Interviewer: The target is the response regulatory domain of the autoinducer 2 sensor kinase/phosphatase LuxQ, from Vibrio parahaemolyticus serotype O3:K6: KVLLVEDNHTNAFILKAFCTKYKMQVDWAKDGLEAMEFLKDHSYDLILMDNQLPHLGGIETTKEIRQNLKLGTPIYACTADTAQETSDAFMEAGANYVLLKPIKENALHEAFVDFK

The starting binder is an antibody Fv, numbered sequentially along each chain: VH: EVQLQESGPSLVKPSQTLSLTCSVTGDLIIIGYWSWIRKFPGNKLEYMGYIYVKGRTEYHPSLKSRISITRDTSKNQYYLQLNSVTTEDTATYYCARGNLKYWGQGTSVTVSS VL: DIVLTQSPATLSVTPGDSVSLSCRASQSVYKFLHWYQQKSHESPRLLIKYATQSVSGIPSRFSGSGSGTDFTLSINSVETEDFGMYFCQQSEEFPYTFGGGTKLEIK

Structure prediction before any mutation:
Amino acid sequence: KVLLVEDNHTNAFILKAFCTKYKMQVDWAKDGLEAMEFLKDHSYDLILMDNQLPHLGGIETTKEIRQNLKLGTPIYACTADTAQETSDAFMEAGANYVLLKPIKENALHEAFVDFK
Amino acid sequence: EVQLQESGPSLVKPSQTLSLTCSVTGDLIIIGYWSWIRKFPGNKLEYMGYIYVKGRTEYHPSLKSRISITRDTSKNQYYLQLNSVTTEDTATYYCARGNLKYWGQGTSVTVSS
Amino acid sequence: DIVLTQSPATLSVTPGDSVSLSCRASQSVYKFLHWYQQKSHESPRLLIKYATQSVSGIPSRFSGSGSGTDFTLSINSVETEDFGMYFCQQSEEFPYTFGGGTKLEIK
């Protein structure tokens, strides 16, 4: 079961379609605050975390998940920013992997294979 | 079990400030977001705003000039202040956890001279 | 602001009837639409989340359908405890908004 944290409706539908193709069940949270509420109430095997989210951004949401919810659930960050500082910030916040946008099906498939 | 309970005055005079407290047990207000909602006579519900990480807030635009939501994490309480009230602020006020699964019992507030 | 229009305003039924309550949004809220019940002197109770998802502890006779702008709450075989107010609420866009409600009453 995957928690998709993505504020763009088109990206969310595309990513949900990819996950469904690999027989993964997806809940969609449109921002970091909604994601936190899902995680209070449900368990997930993987979190796909967009970087640019309204109110609570992806890096800050990742910190909240690790520090306050104290969850070890794998977090794959999704960012259009190629700067090493952004990737480093996600990893420092507790993400397990960083994927560059636009996310292509083969990159996501390889990440799911590694996830197992 | 998550429980929320509103407290505060039931009667406030026009032009004064309405102040309410929400006491939370079974969950920590430092996690997620926490809301105030009100129900007017006639069953109209209004989502007033919420407080979240590091005390940040989002307010309904029509209330933005006179609403304040704050918190005291050591008491696990968060607060509503509504300045310059009029009789049109007469309502039942609820606190609720952000996803509105858990609500307080509600407190009735009348604004009257 | 996204306006949610509920119809009918009042629905009179006999226990055992099956009913449908409508909520229409002024613009797409996708699946970010939730249903609540409020009985006299009680706080709202979440019945259906994200248009169609069941909530733990809610009787299975309650179900939700729809997406985008048109949503329905269905109650299969209404029981006497079901009479009261029903509200839809959208969480797509702040400020979040509620519908005006449908009163379900005994015929």

Designer: All structures and binding effects described here are predicted rather than measured.

Interviewer: Suppose heavy W34D is introduced into the binder. What happens to its binding?

Designer: It is predicted to weaken greatly, so the starting design remains the running best. Heavy W34, in CDR-H1, only grazes target K40, yet with aspartate there the binder cannot be placed reliably. So small a contact hardly explains the loss. The tryptophan may instead support the antibody's own loops, which a short, charged side chain would do poorly.

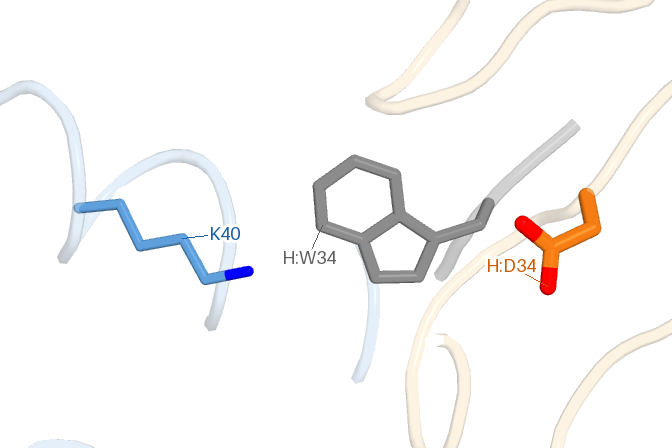
Heavy W34D beside target K40, with the old side chain gray, the new one orange and the target blue. In every panel, a dashed line is a polar contact in that particular model; the text counts only contacts that most of the models share.

Interviewer: How does heavy Y52R alter the way the binder recognises the target?

Designer: Predicted recognition becomes far worse, and the mutation is dropped. Heavy Y52, in CDR-H2, rests against target L33 and H55, while the arginine variant has no dependable binding arrangement. A leucine and a histidine plausibly suit a flat ring better than a flexible chain ending in a charge.

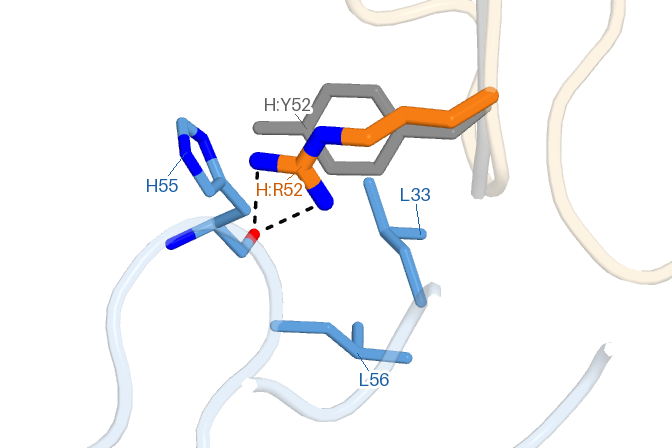
Heavy Y52R with target L33, H55 and L56.

Interviewer: After light K31E, is this a worse or a better binder than the running best?

Designer: It is predicted to bind better, and becomes the running best. Light K31, in CDR-L1, has no lasting contact with the target. Glutamate forms a salt bridge with target K16 and lies against target W28. Reversing the charge seems to turn a nearby target lysine into a partner.

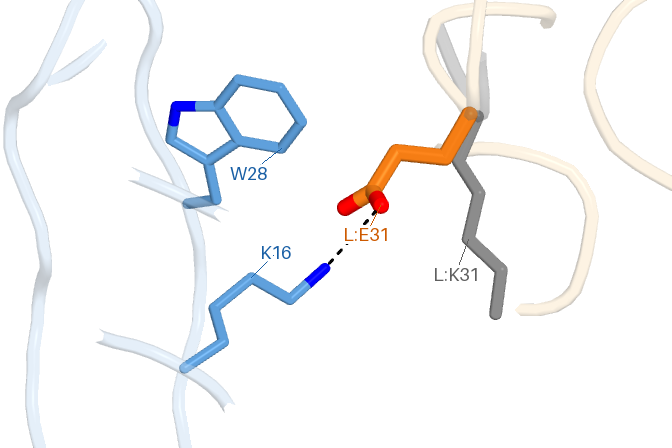
Light K31E with target K16 and W28.

Interviewer: Is binding preserved, improved or reduced following heavy Y50V?

Designer: Sharply reduced in the prediction, so tyrosine stays. Heavy Y50, in CDR-H2, sits against target L33, and with valine no trustworthy model of the complex emerges. Valine is hydrophobic, but probably too short to fill the space the ring occupies.

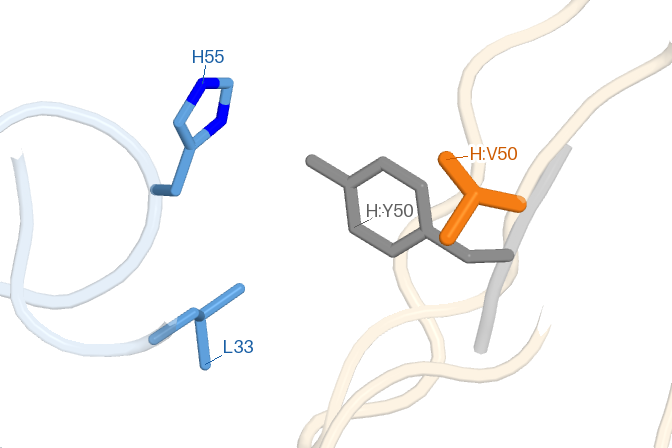
Heavy Y50V with target L33 and H55.

Interviewer: I'm deciding whether to order the light V55L variant. Does it bind better or worse than the running best?

Designer: Neither; predicted binding is about the same, and valine is retained. This CDR-L2 position makes no persistent target contact with either side chain. A salt bridge appears elsewhere, between heavy K101 and target D41, but brings no evident benefit.

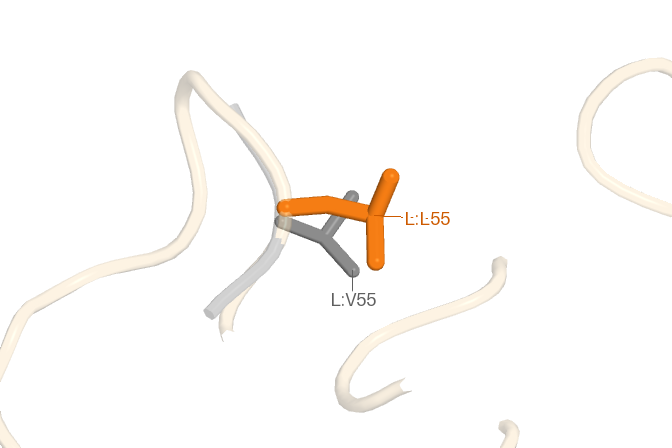
Light V55L, with no target residue close enough to be drawn.

Interviewer: Suppose light F32R goes in. What happens to binding?

Designer: It is expected to improve, and the mutation joins light K31E in the running best. Light F32, in CDR-L1, lies against target W28, K30 and E34. Arginine keeps that packing and adds a salt bridge to E34 and a hydrogen bond to the backbone of W28. Target K30 also trades its hydrogen bond with the light S91 backbone for one with light Y96. Arginine's long stem probably stands in for the ring, while its tip satisfies polar groups that phenylalanine cannot.

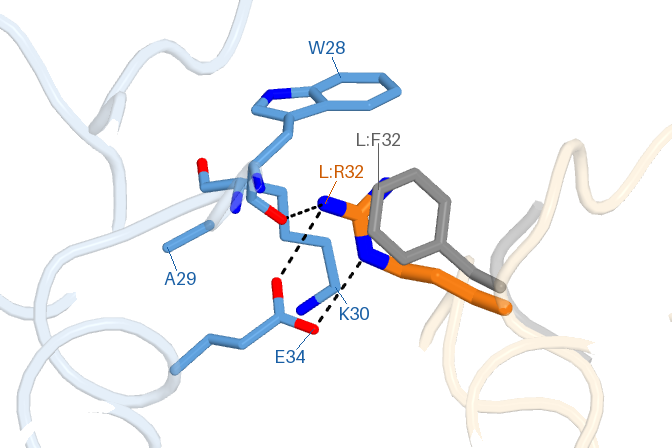
Light F32R with target W28, A29, K30 and E34.

Interviewer: How does heavy I30A affect recognition?

Designer: Predicted recognition is essentially unchanged, and isoleucine stays. Heavy I30, in CDR-H1, only brushes target E64 and N68, and alanine still brushes E64. The extra bulk apparently contributes little at this edge of the interface.

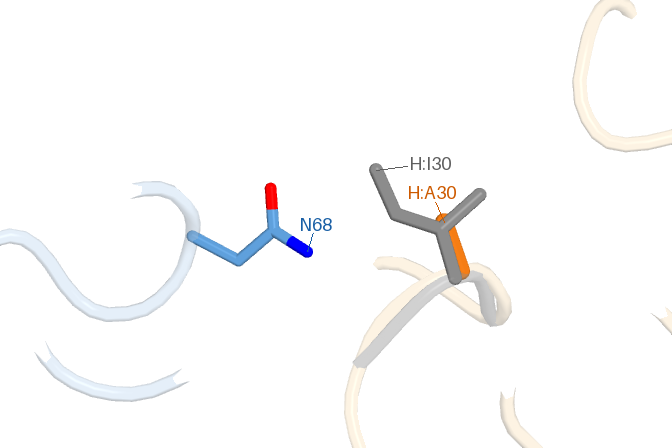
Heavy I30A with target N68.

Interviewer: Is the binder worse or better than the running best after heavy Y50F/light Y96D?

Designer: It is predicted to bind better, and both mutations are carried forward. Without its hydroxyl, the ring at heavy 50 keeps target L33 and also meets target H55. In CDR-L3, light Y96 gives up its hydrogen bond to target K30, and the aspartate finds no stable target partner. Elsewhere, heavy N99 gains a backbone hydrogen bond to target E37. The broader ring packing may help, but the mutations arrive together, so neither can take the credit.

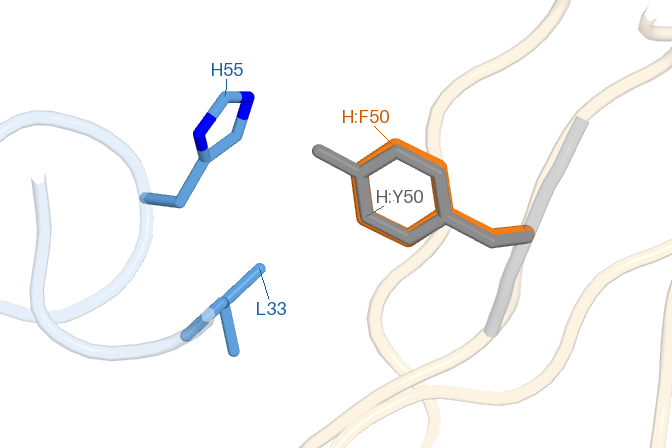
Heavy Y50F with target L33 and H55.

Interviewer: Following heavy F50L, is binding preserved, improved or reduced?

Designer: Reduced, by prediction, so phenylalanine stays. Where the ring lies against target L33 and H55, leucine only just reaches L33. As with valine, hydrophobicity alone seems insufficient without the reach and flat face of a ring.

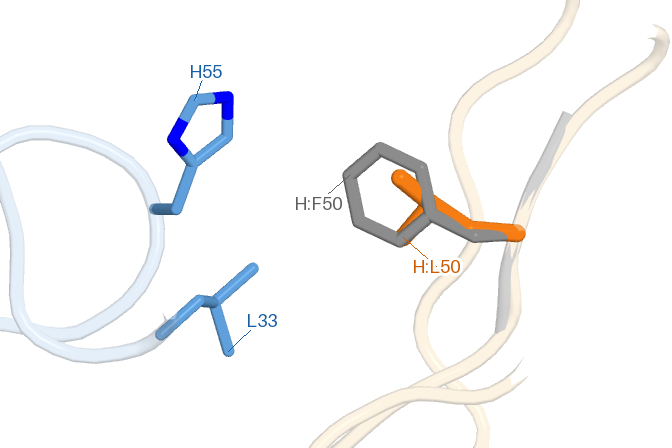
Heavy F50L with target L33 and H55.

Interviewer: If I order the heavy G98R variant, should I expect better or worse binding than the running best?

Designer: Far worse; computed binding drops steeply, and glycine is kept. Both residues at this CDR-H3 position merely skim target E37. The losses lie elsewhere: heavy I31 comes away from target K40 and L69, and heavy N99 loses its backbone hydrogen bond to E37. Although arginine looks like a match for that acidic neighbour, the loop may need glycine's small size or backbone freedom.

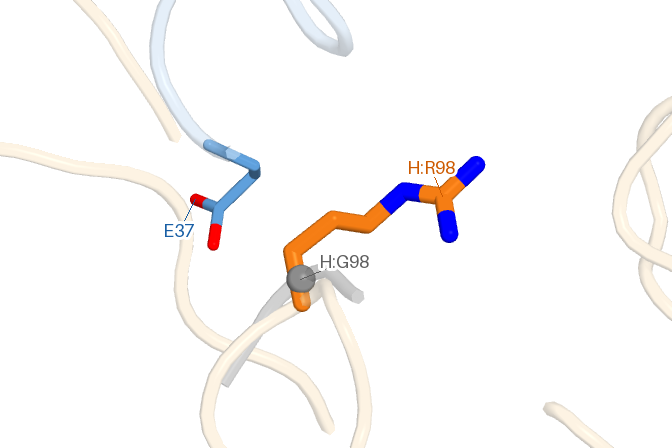
Heavy G98R with target E37.

Interviewer: Suppose heavy F50Y/light Y50H is introduced. What happens then?

Designer: Little change in binding is predicted, and neither mutation is kept. Tyrosine at heavy 50 holds target L33 but loses H55. In CDR-L2, histidine at light 50 preserves the hydrogen bond to target E34 and the packing against F38, though it no longer packs against E34. Light Q53 gains a hydrogen bond to target D27, while light E31 leaves target W28. The mutations could each be mild, or could offset one another.

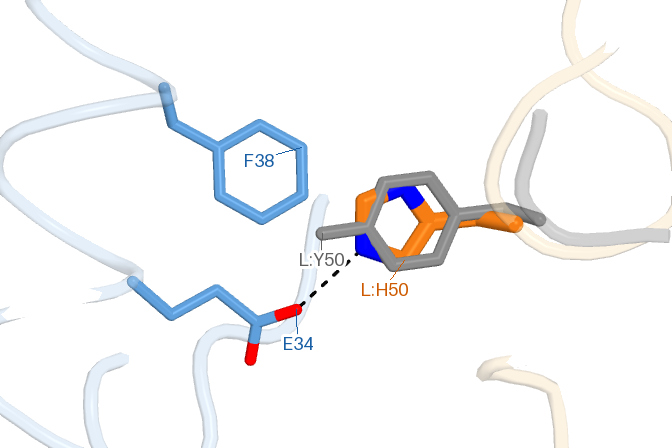
Light Y50H with target E34 and F38.

Interviewer: What does light Y30F do to recognition of the target?

Designer: Modelled recognition stays about the same, so tyrosine remains. Either ring at this CDR-L1 position rests against target H9, which suggests the hydroxyl is dispensable.

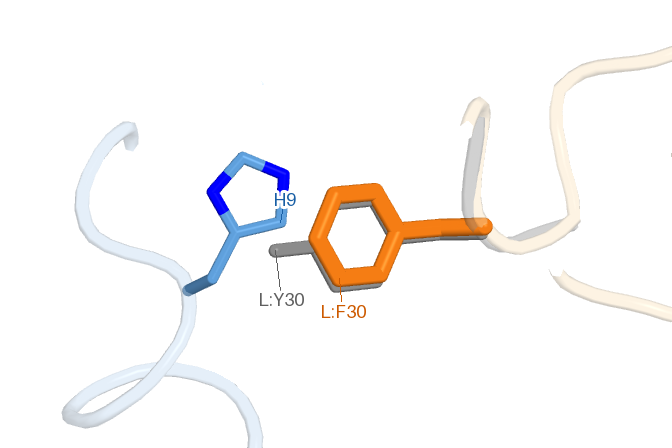
Light Y30F with target H9.

Interviewer: Does heavy N99E make a worse or a better binder than the running best?

Designer: It is predicted to bind worse, and is set aside. Heavy N99, in CDR-H3, lies against target E37, makes a backbone hydrogen bond to it, and also hydrogen bonds to target D41. Glutamate keeps the packing but loses those bonds and puts a negative charge near D41. Asparagine's amide can donate a hydrogen bond where a carboxylate cannot, so lost bonding and repulsion probably both contribute.

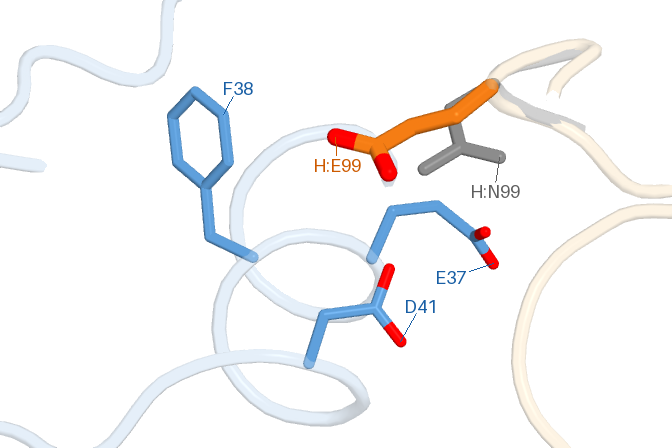
Heavy N99E with target E37, F38 and D41.

Interviewer: Is binding preserved, improved or reduced with light E31W?

Designer: Predicted binding is reduced, and glutamate stays. Tryptophan still lies against target W28, but the salt bridge to target K16 is gone, and neighbouring light R32 stops packing against W28. Since glutamate also does better than the original lysine, negative charge appears more useful here than a large surface.

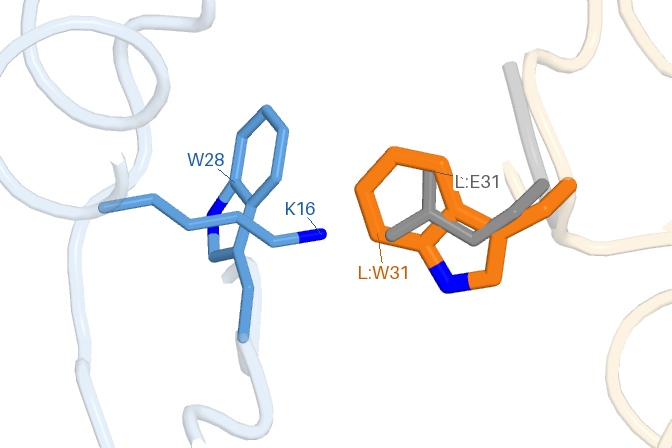
Light E31W with target K16 and W28.

Interviewer: I'm weighing an order for heavy G32A/light Y30E. How does it bind compared with the running best?

Designer: Far worse in the prediction, and neither mutation is adopted. Heavy G32, in CDR-H1, lightly touches target M36, E37 and K40, while alanine grazes only E37 and K40. Glutamate at light 30 keeps the contact with target H9 and adds W28. Meanwhile, heavy I31 loses its backbone hydrogen bond to target K40 and its packing against L69, and heavy N99 swaps its backbone bond to target E37 for another hydrogen bond to that residue. The added methyl may displace CDR-H1, but the light chain mutation could also be responsible.

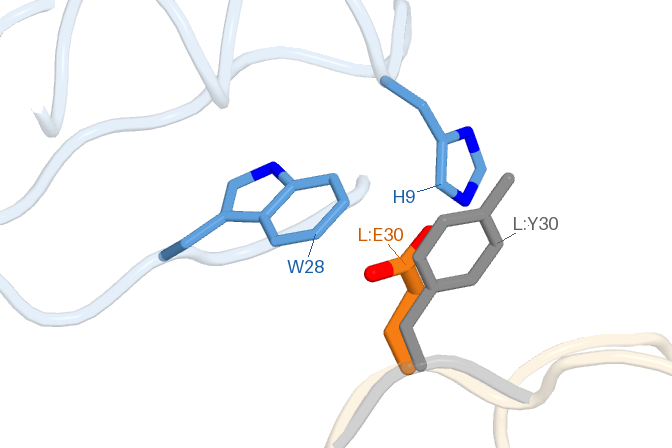
Light Y30E with target H9 and W28.

Interviewer: Suppose the binder carries heavy Y52P. What happens to binding?

Designer: It is expected to weaken, so tyrosine is retained. Proline keeps target L33 but loses H55. Along the loop, heavy V53 leaves target L56 and heavy R56 loses its salt bridge to target E60. Heavy K54 now packs against E60 and pairs with target E64, apparently without making up the difference, and light R32 comes close to the like charge of target K30. Proline may reshape CDR-H2 and, like arginine, lacks the aromatic ring this position seems to prefer.

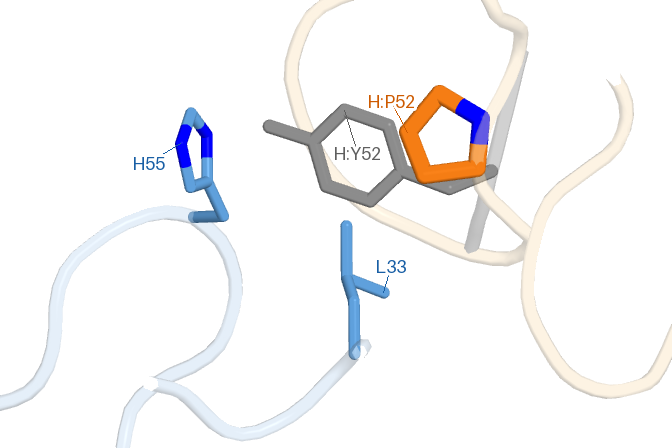
Heavy Y52P with target L33 and H55.

Interviewer: How does heavy E58L affect the way the target is recognised?

Designer: Recognition is predicted to be much the same, and glutamate remains. In the running best, heavy E58 of CDR-H2 lies against target H55 and hydrogen bonds to it, whereas leucine hardly reaches it. That bond may be worth little because water can replace it.

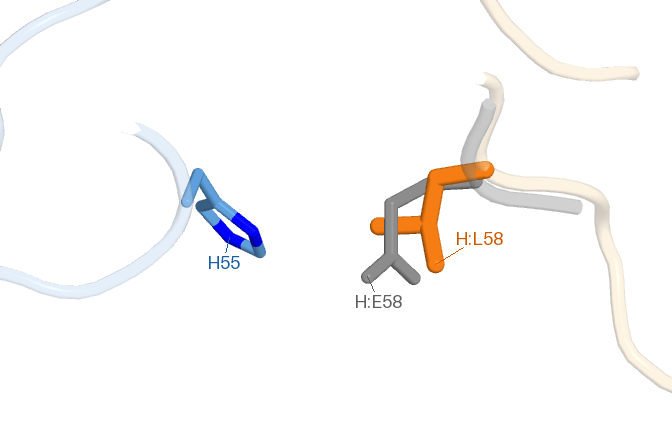
Heavy E58L with target H55.

Interviewer: After heavy F50I, is the binder worse or better than the running best?

Designer: It is predicted to bind far worse, and phenylalanine stays. The ring's packing against target L33 and H55 disappears, and isoleucine holds no consistent target contact. Heavy V53 picks up L33 and heavy N99 gains a hydrogen bond to target E37, but heavy I31 loses its backbone bond to target K40 and its packing against K40 and N68. Light R32 also nears the positive target K30. Isoleucine and valine both branch close to the backbone, which may explain why they suffer larger setbacks here than leucine.

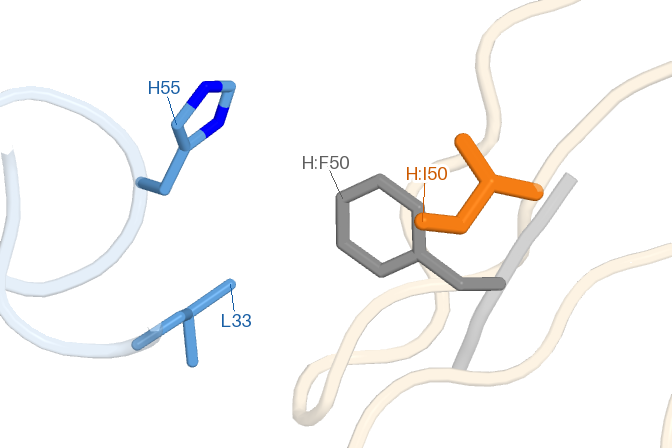
Heavy F50I with target L33 and H55.

Interviewer: Which design is best overall?

Designer: The one carrying heavy Y50F and light K31E/F32R/Y96D. It is predicted to bind far better than the start, with a confidently modelled interface: VH: EVQLQESGPSLVKPSQTLSLTCSVTGDLIIIGYWSWIRKFPGNKLEYMGFIYVKGRTEYHPSLKSRISITRDTSKNQYYLQLNSVTTEDTATYYCARGNLKYWGQGTSVTVSS VL: DIVLTQSPATLSVTPGDSVSLSCRASQSVYERLHWYQQKSHESPRLLIKYATQSVSGIPSRFSGSGSGTDFTLSINSVETEDFGMYFCQQSEEFPDTFGGGTKLEIK

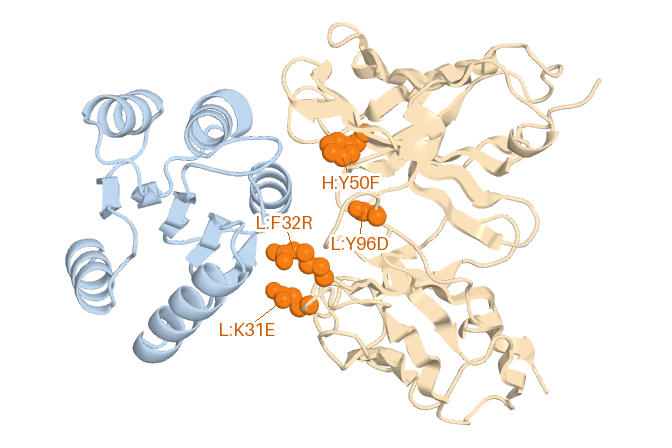
The whole final complex, with the target pale blue, the binder pale orange and side chains that differ from the start as orange spheres.

Interviewer: What does this target want from a binder?

Designer: The predictions favor aromatic rings at heavy 50 and 52, against target L33 and H55. In CDR-L1 they favor complementary charges: glutamate at light 31 for target K16, and arginine at light 32 for target E34 and the W28 backbone. Beside target E37 and D41, which pair with heavy R97, they prefer neutral asparagine at heavy 99. Light D96 is supported only in company with heavy F50.

They also favor keeping heavy W34 and G98, despite their marginal contacts, and leaving heavy I31 seated against target K40, N68 and L69, since several large losses coincide with its disturbance. Heavy 30, heavy 58 and light 55 tolerate the substitutions tried, and light 30 accepts either tyrosine or phenylalanine. The predictions argue against aliphatic side chains at heavy 50, arginine or proline at heavy 52, an acid at heavy 99, trading the charge at light 31 for bulk, and the heavy G32A/light Y30E combination.